Researcher: The target is a bacterial HicA family toxin from a type II toxin-antitoxin system.

Its sequence is MPLKPLPYREVKRRLEAAGFGEVSQKGSHVKFAKSTDEGTRTAIVPRHREITIGTLGSILRQAGISVEEFEGL

The starting antibody Fv, numbered sequentially along each chain, is VH: QVQLVQSGAEVKKPGASVKVSCKASGYNFDDFPTHWVRQAPGQGLEWMGYITAADGYTEYNQKFKDRVTMTRDTSTSTVYMELSSLRSEDTAVYYCARQNQNPIKSHYWGQGTLVTVSS VL: DVVMTQSPLSLPVTLGQPASISCRSSQSLLPNNGSNFIHWFQQRPGQSPRRLIYKVSKRFSGVPDRFSGSGSGTDFTLKISRVEAEDVGVYYCSQSHLWIITFGGGTKVEIK

The two are predicted to dock like this:
Amino acid sequence: MPLKPLPYREVKRRLEAAGFGEVSQKGSHVKFAKSTDEGTRTAIVPRHREITIGTLGSILRQAGISVEEFEGL
Amino acid sequence: QVQLVQSGAEVKKPGASVKVSCKASGYNFDDFPTHWVRQAPGQGLEWMGYITAADGYTEYNQKFKDRVTMTRDTSTSTVYMELSSLRSEDTAVYYCARQNQNPIKSHYWGQGTLVTVSS
Amino acid sequence: DVVMTQSPLSLPVTLGQPASISCRSSQSLLPNNGSNFIHWFQQRPGQSPRRLIYKVSKRFSGVPDRFSGSGSGTDFTLKISRVEAEDVGVYYCSQSHLWIITFGGGTKVEIK
């Protein structure tokens, strides 16, 4: 199940479906967070028209979301 | 094994700049922010900021925001911290540290880099 | 902005006796406010800080069981049940809030 580039609005929607919320923005970057039993997970998402596969992979690792889970959101 | 290896000690004059490097190995460099923390002689730990490796996003402690710049080179898995307009109170050991959201794997530290600022 | 306050700043102890270090946060460290759990670090003389306790009470691999952590909310404690010579150093509590790290001021443990 390979990742594909996605626009910011779709990455935001899927992160929100996974329980993340927007907590702040600095320039073109938005910080998202989710409370978990292990503490707060944090991910930084650029507000780009297209988020590259490499950047998306990093976002998912920050968020603790597998590619399989992400594709189902 | 996770390793963070820093550049060597530096002696600088007031008003100069210093750039400390931190080379990461033993983990996926793109996955984790790298933090910088300093410790002046006889003082506690002071957080300076972090940089994400994948897109170079930074947040700095307000105290340093006008003088610190953090950058990275993903091809060499290296983070840099540059502090400008040095003063004698910037004499400290500067550490890089990796943060991981997995608590067992979090908070690995480099060996530290002494920066001495003297006339 | 979360402020971490440690006490005491200096803790002289007799070998073999217990030691207790207090850390207080200015905000509750509950996940729903964007904070992570408290961690403890040990810094021996001339060394980098090393990981000691994570998630309030969990010991990192290789940390002796004489070290224990406890607490909740804003008040946290690190205990050493029987201080040994190698326990000399400075102990720091820390937390992160949305990747912004704050440290306590440190507690210097020394043998009297």
């Amino acid at each position: 199940m390979p990742l594909k580039p996605l626009p910011y609005r779709e990455v935001k929607r899927r992160l929100e479906a996974a329980g993340f919320g927007e907590v702040s923005q600095k320039g073109s970057h938005v910080k998202f967070a989710k409370s978990t039993d292990e503490g707060t997970r944090t991910a930084i998402v650029p507000r780009h028209r297209e988020i590259t596969i490499g950047t998306l992979g990093s976002i998912l690792r920050q968020a603790g979301i597998s590619v399989e889970e992400f594709e189902g959101l | 094994q996770v390793q963070l290896v820093q550049s060597g000690a530096e002696v600088k004059k007031p008003g100069a700049s210093v750039k400390v490097s931190c080379k990461a190995s033993g983990y996926n460099f793109d996955d984790f922010p790298t933090h910088w923390v300093r410790q002046a002689p006889g003082q506690g730990l002071e957080w300076m900021g972090y940089i994400t490796a994948a897109d170079g996003y930074t947040e700095y402690n307000q105290k340093f925001k006008d003088r610190v710049t953090m950058t990275r080179d993903t091809s060499t898995s290296t983070v840099y911290m540059e502090l400008s307009s040095l003063r004698s109170e910037d004499t400290a050991v500067y550490y890089c540290a990796r943060q991981n959201q997995n608590p067992i794997k979090s908070h690995y530290w480099g060996q530290g880099t002494l920066v001495t600022v003297s006339s | 902005d979360v402020v971490m306050t440690q006490s005491p700043l200096s803790l002289p102890v007799t070998l073999g006796q217990p030691a207790s270090i207090s850390c207080r946060s200015s905000q509750s460290l509950l996940p729903n406010n964007g904070s992570n759990f408290i961690h403890w670090f040990q810094q021996r003389p001339g060394q980098s800080p090393r990981r000691l306790i994570y998630k309030v009470s969990k010991r990192f691999s290789g940390v002796p069981d004489r070290f224990s952590g406890s607490g909740s909310g804003t008040d946290f404690t690190l205990k050493i049940s029987r201080v040994e010579a190698e326990d000399v150093g400075v102990y720091y509590c820390s937390q992160s809030h949305l990747w912004i790290i704050t440290f306590g001021g440190g507690t210097k443990v020394e043998i009297k």

Where is the site?

Modeller: It spans the target's strands from V23 to P46, the loop around E38, and the helix bearing S58, R61 and Q62. All structures and binding changes here are computed predictions, with no laboratory measurement.

Researcher: What do VH Y57F, VL P31I and VL G34A do in the first trial?

Modeller: Computed binding goes down. F57 keeps the tyrosine's packing on target K26, H29 and I44. In CDR-L1, however, I31 loses the proline's backbone hydrogen bonds to target S35 and T40, and A34 drops a faint touch on T40. That loop may account for the decline.

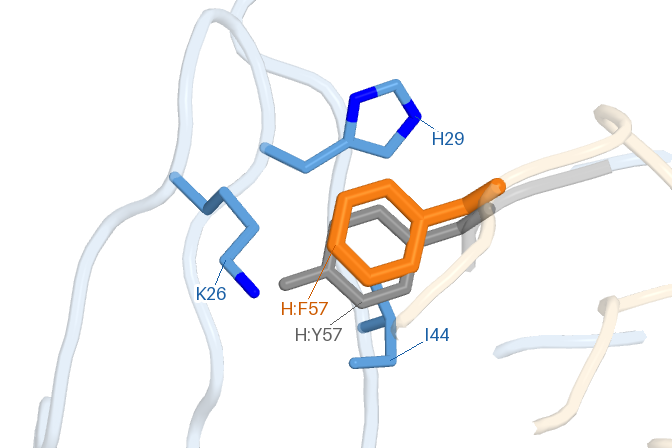
VH Y57F beside target K26, H29 and I44, with the old side chain gray, the new orange and the target blue. The close-ups each come from a single predicted structure, whose polar contacts are dashed; only those that persist from model to model count as bonds in the text.

Researcher: And VH D31W with VL P31N?

Modeller: The pair is expected to hurt. W31 still lies against target R61 but cannot form the aspartate's salt bridge. N31 keeps the backbone bond to target S35 and loses the one to T40. Either loss could matter.

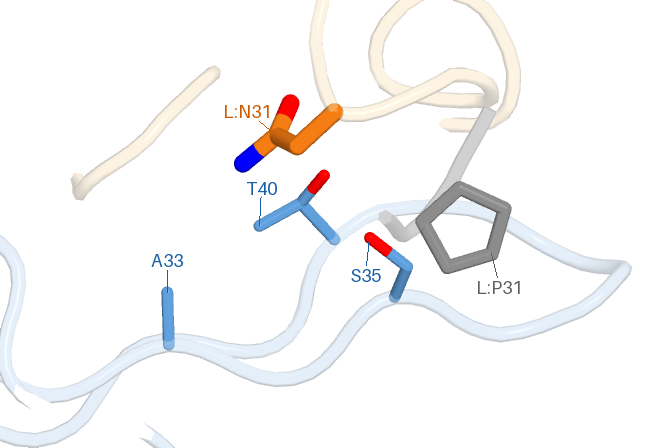
VL P31N near target A33, S35 and T40, with the old binder overlaid on the new pose.

Researcher: What about VH D30E, D55G and Y57F with VL N32L?

Modeller: That design is much less likely to bind, by the model. It has no reliable placement, so its contacts are unknown. Glycine removes the side chain that hydrogen-bonds to target H29 and may loosen CDR-H2, but the cause is unresolved.

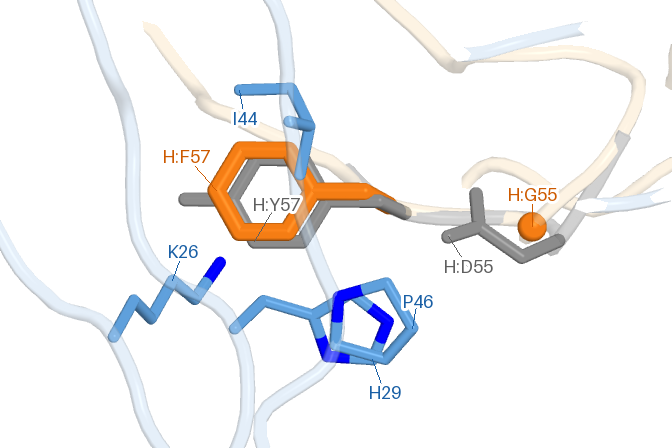
VH Y57F and D55G with target K26, H29, I44 and P46.

Researcher: Suppose VH D31W comes with VL L98K.

Modeller: Computed binding falls steeply, and the pose is uncertain. The original leucine, in CDR-L3, rests on target V23 and K31. Lysine would put positive charge beside K31, plausibly a poor match, while W31 gives up a salt bridge.

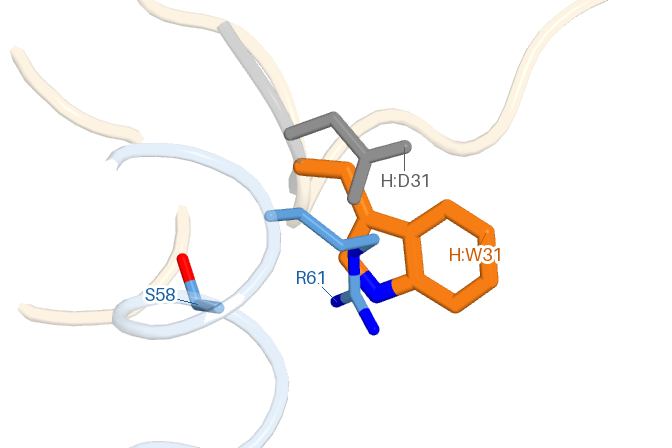
VH D31W near target S58 and R61, overlaid on the earlier pose.

Researcher: How does VH Q101E fare with VL L98N and W99L?

Modeller: It is expected to hurt badly, with no dependable pose. Both VL edits reduce nonpolar surface, where L98 covers target V23 and W99 covers T42, I44 and Q62. VH Q101's hydrogen bonds to the target backbone are also at risk.

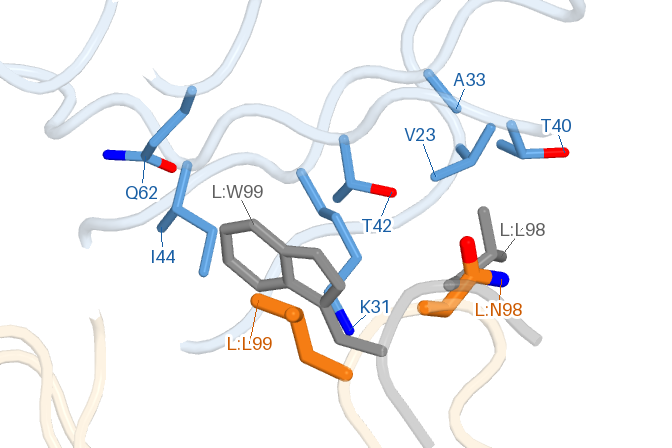
VL L98N and W99L facing target V23, K31, T42, I44 and Q62.

Researcher: What happens with VH D55M and Q101E?

Modeller: Computed binding goes up, making this the running best. Position 55 trades a hydrogen bond to target H29 for packing on I44, P46 and T55, a largely nonpolar patch that seems suited to flexible methionine. E101 has no lasting contact, but its CDR-H3 neighbours gain some: N102 on target R41, and P103 on E38 and G39. Neither edit is isolated.

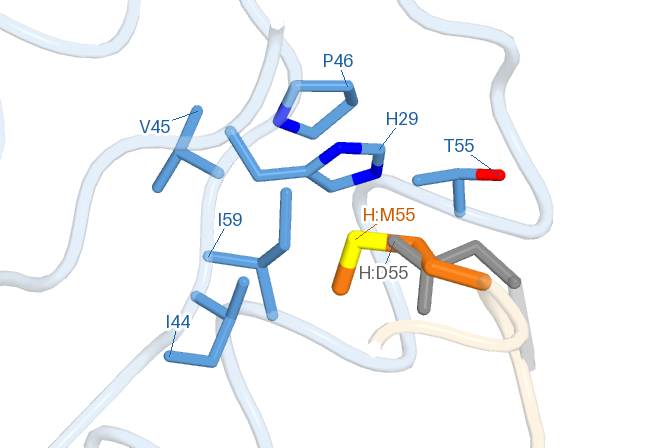
VH D55M among target H29, I44, P46 and T55.

Researcher: Building on that, what about VL P31N and L98K?

Modeller: The design becomes far less likely to bind, by the model, and cannot be placed with confidence. The edits remove the proline that holds target S35 and T40 through backbone bonds, and the leucine against V23 and K31. Both may be anchors.

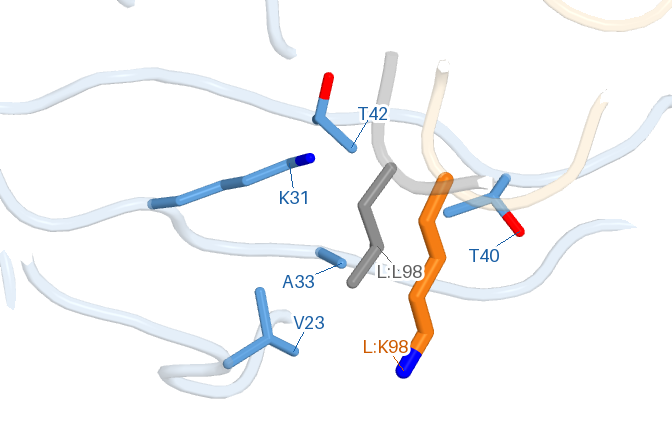
VL L98K near target V23, K31 and A33.

Researcher: And VH D31W with VL N33S and L98K?

Modeller: Computed binding drops sharply, leaving the pose in doubt. VL N33 has no stable contact to lose, so suspicion falls on the lost salt bridge to target R61 and the lysine beside target K31.

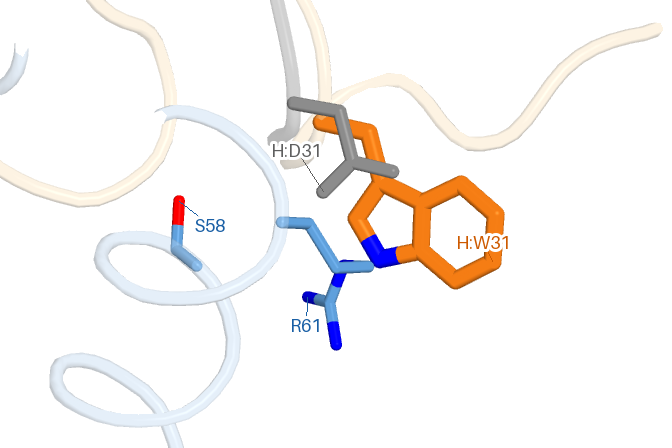
VH D31W beside target S58 and R61, superimposed on the earlier pose.

Researcher: What comes of VH T58I with VL N36S?

Modeller: They are expected to hurt. I58 keeps its bond to target K26, which uses the binder's backbone. The shorter S36 only grazes target T40, losing asparagine's hydrogen bond, and VH P103 comes off target E38, G39 and T40. A looser hold on that loop is a plausible cause.

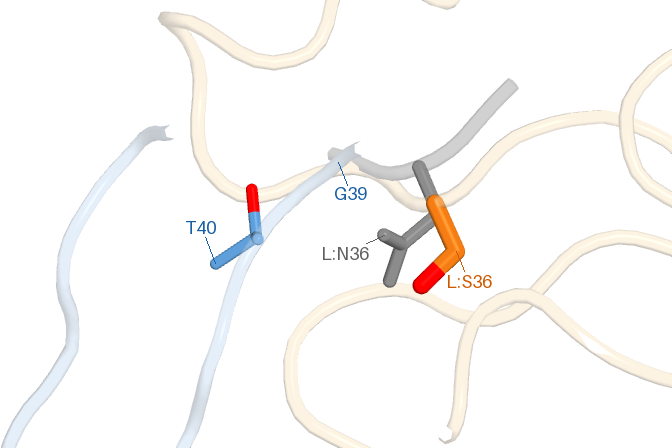
VL N36S next to target G39 and T40.

Researcher: What about VH D30T, D31W and T52V?

Modeller: This version is more likely to bind, by the model, and becomes the running best. T30 turns a glancing contact into a backbone hydrogen bond with target S58. W31 gives up the salt bridge but spreads its ring across S58 and R61, and V52 newly brushes I44, S58 and Q62. VH N102 leaves target R41, and P103 leaves T40. Broader coverage of the helix may outweigh those losses, so D31W's earlier setbacks could reflect its companions.

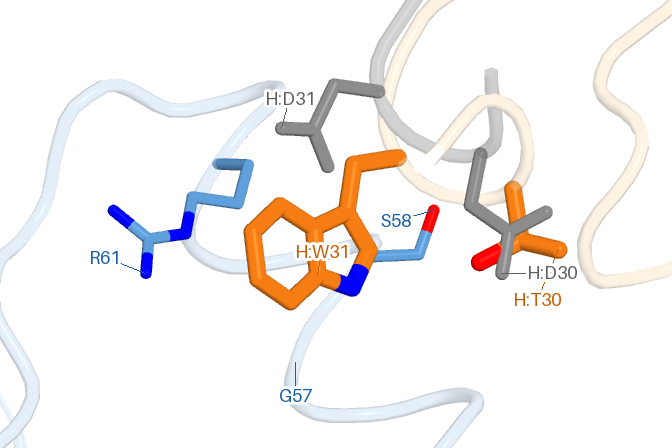
VH D31W and D30T against target G57, S58 and R61.

Researcher: How do VH N102D and VL N32D compare with that?

Modeller: Computed binding goes down. Position 102 stays without a firm contact, and position 32 still skims target S35, so the contacts offer no explanation. Added negative charge near the target's acidic D37 and E38 is one guess.

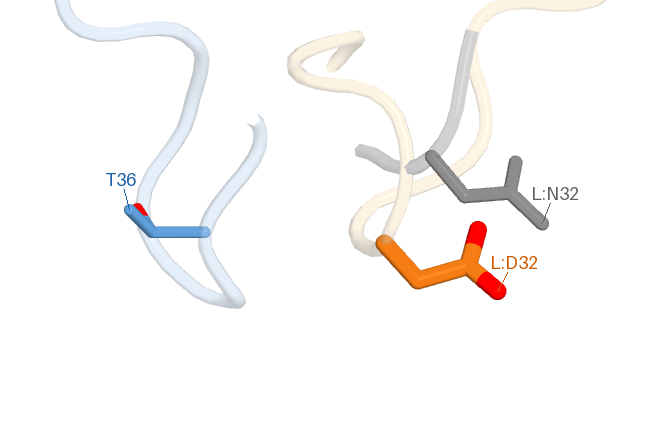
VL N32D near target T36, with the old binder overlaid on the new pose.

Researcher: Take VH Y50D and I104K with VL S35T and W99I.

Modeller: That set is expected to hurt greatly, and no trustworthy pose emerges. Y50 lightly touches target K31 and I44, I104 rests against E38, and VL S35 grazes T40. Removing W99's ring from target T42, I44 and Q62 may be costly, though the edits cannot be separated.

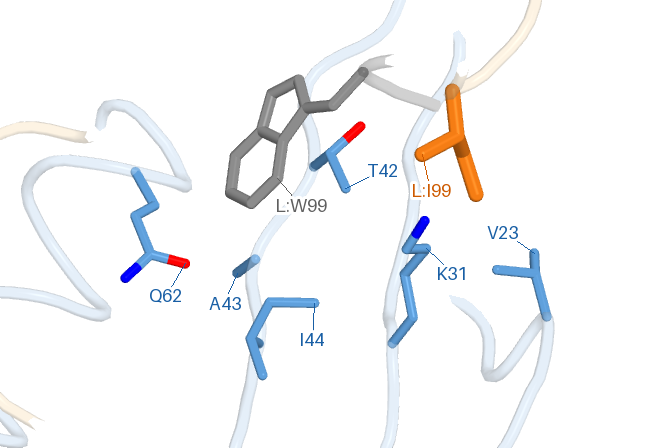
VL W99I near target T42, I44 and Q62, overlaid on the earlier pose.

Researcher: And VH T58N and E101Q with VL F37I and W99Y?

Modeller: Computed binding rises, and these carry forward as the running best. Y99 preserves the packing on target T42, I44 and Q62 while adding hydrogen bonds to Q62 and the T42 backbone. Tyrosine's ring and hydroxyl seem to suit this partly polar surface. The restored Q101 lies against target R41, VH F32 gains R61, and N58 keeps the backbone bond to K26. I37 has less contact with E38 and G39 than phenylalanine. No edit earns sole credit.

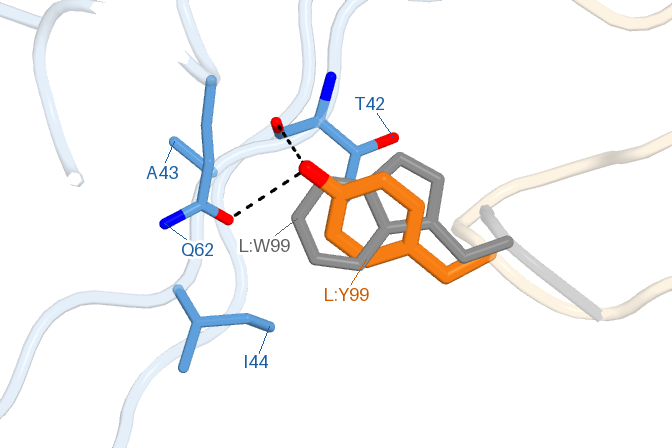
VL W99Y with target T42, I44 and Q62.

Researcher: What about VH Y50M and Y57F with VL G34E and L98F?

Modeller: By the model, that is far less likely to bind, and its placement is unreliable. G34 bonds backbone to backbone with target T40, which glutamate might disturb, and phenylalanine could crowd leucine's place on V23. The VH edits alter side chains beside target I44, further clouding the cause.

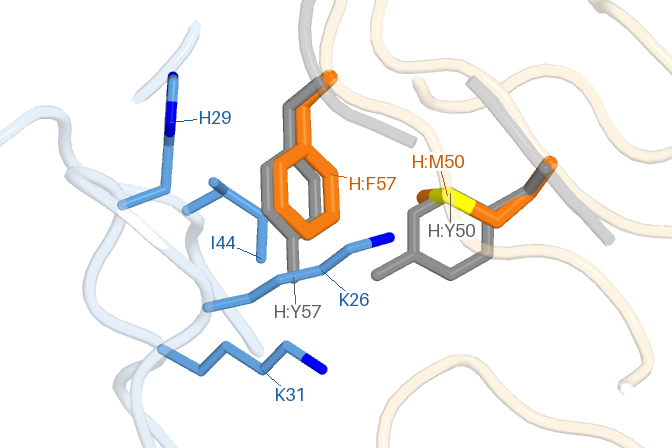
VH Y57F and Y50M near target K26, H29, K31 and I44.

Researcher: And VL N32S, L98K and Y99W?

Modeller: Computed binding falls a long way. W99 keeps the packing but loses tyrosine's hydrogen bonds, and VH F32 leaves target R61. K98 still meets target V23, bonds to K31 through its backbone and adds A33, while S32 and VL G34 pick up target S35. Those gains apparently fail to offset the lost bonds or the charge near K31.

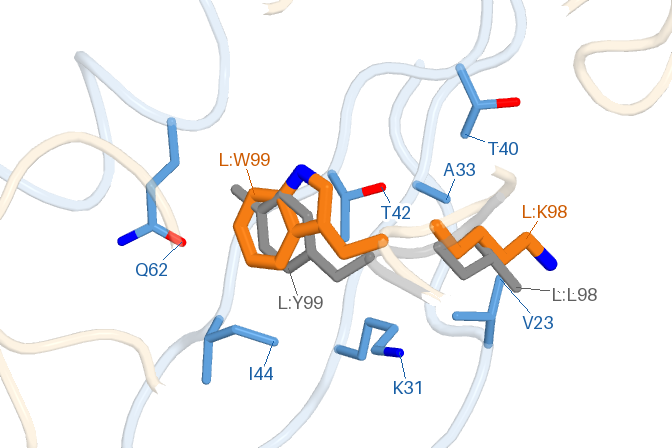
VL L98K and Y99W facing target V23, K31, A33, T42, I44 and Q62.

Researcher: Which design is best overall?

Modeller: The one carrying VH D30T, D31W, T52V, D55M and T58N with VL F37I and W99Y. It has a confidently predicted interface and is far more likely to bind than the start, by the model.

Its sequence is VH: QVQLVQSGAEVKKPGASVKVSCKASGYNFTWFPTHWVRQAPGQGLEWMGYIVAAMGYNEYNQKFKDRVTMTRDTSTSTVYMELSSLRSEDTAVYYCARQNQNPIKSHYWGQGTLVTVSS VL: DVVMTQSPLSLPVTLGQPASISCRSSQSLLPNNGSNIIHWFQQRPGQSPRRLIYKVSKRFSGVPDRFSGSGSGTDFTLKISRVEAEDVGVYYCSQSHLYIITFGGGTKVEIK

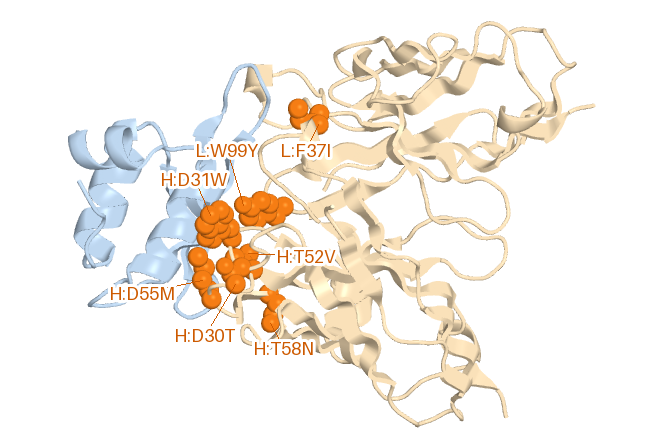
The final complex, target pale blue and binder pale orange, with changed side chains as orange spheres.

Researcher: So what does this target want?

Modeller: The predictions favor nonpolar cover around target I44 and P46 from VH M55 and Y57, aromatics on R61 from VH W31 and F32, and a hydrogen-bonding ring, VL Y99, at T42 and Q62. VL L98 covers target V23, and VH Q101 meets R41. Salt bridges join VH E59 to target K31 and VL K55 to E38, while backbone bonds from VH 58 and VL G34 hold K26 and T40.

They disfavor replacing VL L98, especially with lysine, removing the ring at VL 99, disturbing CDR-L1, or making VH Y57F. Those edits always come with others, so each warning remains an inference.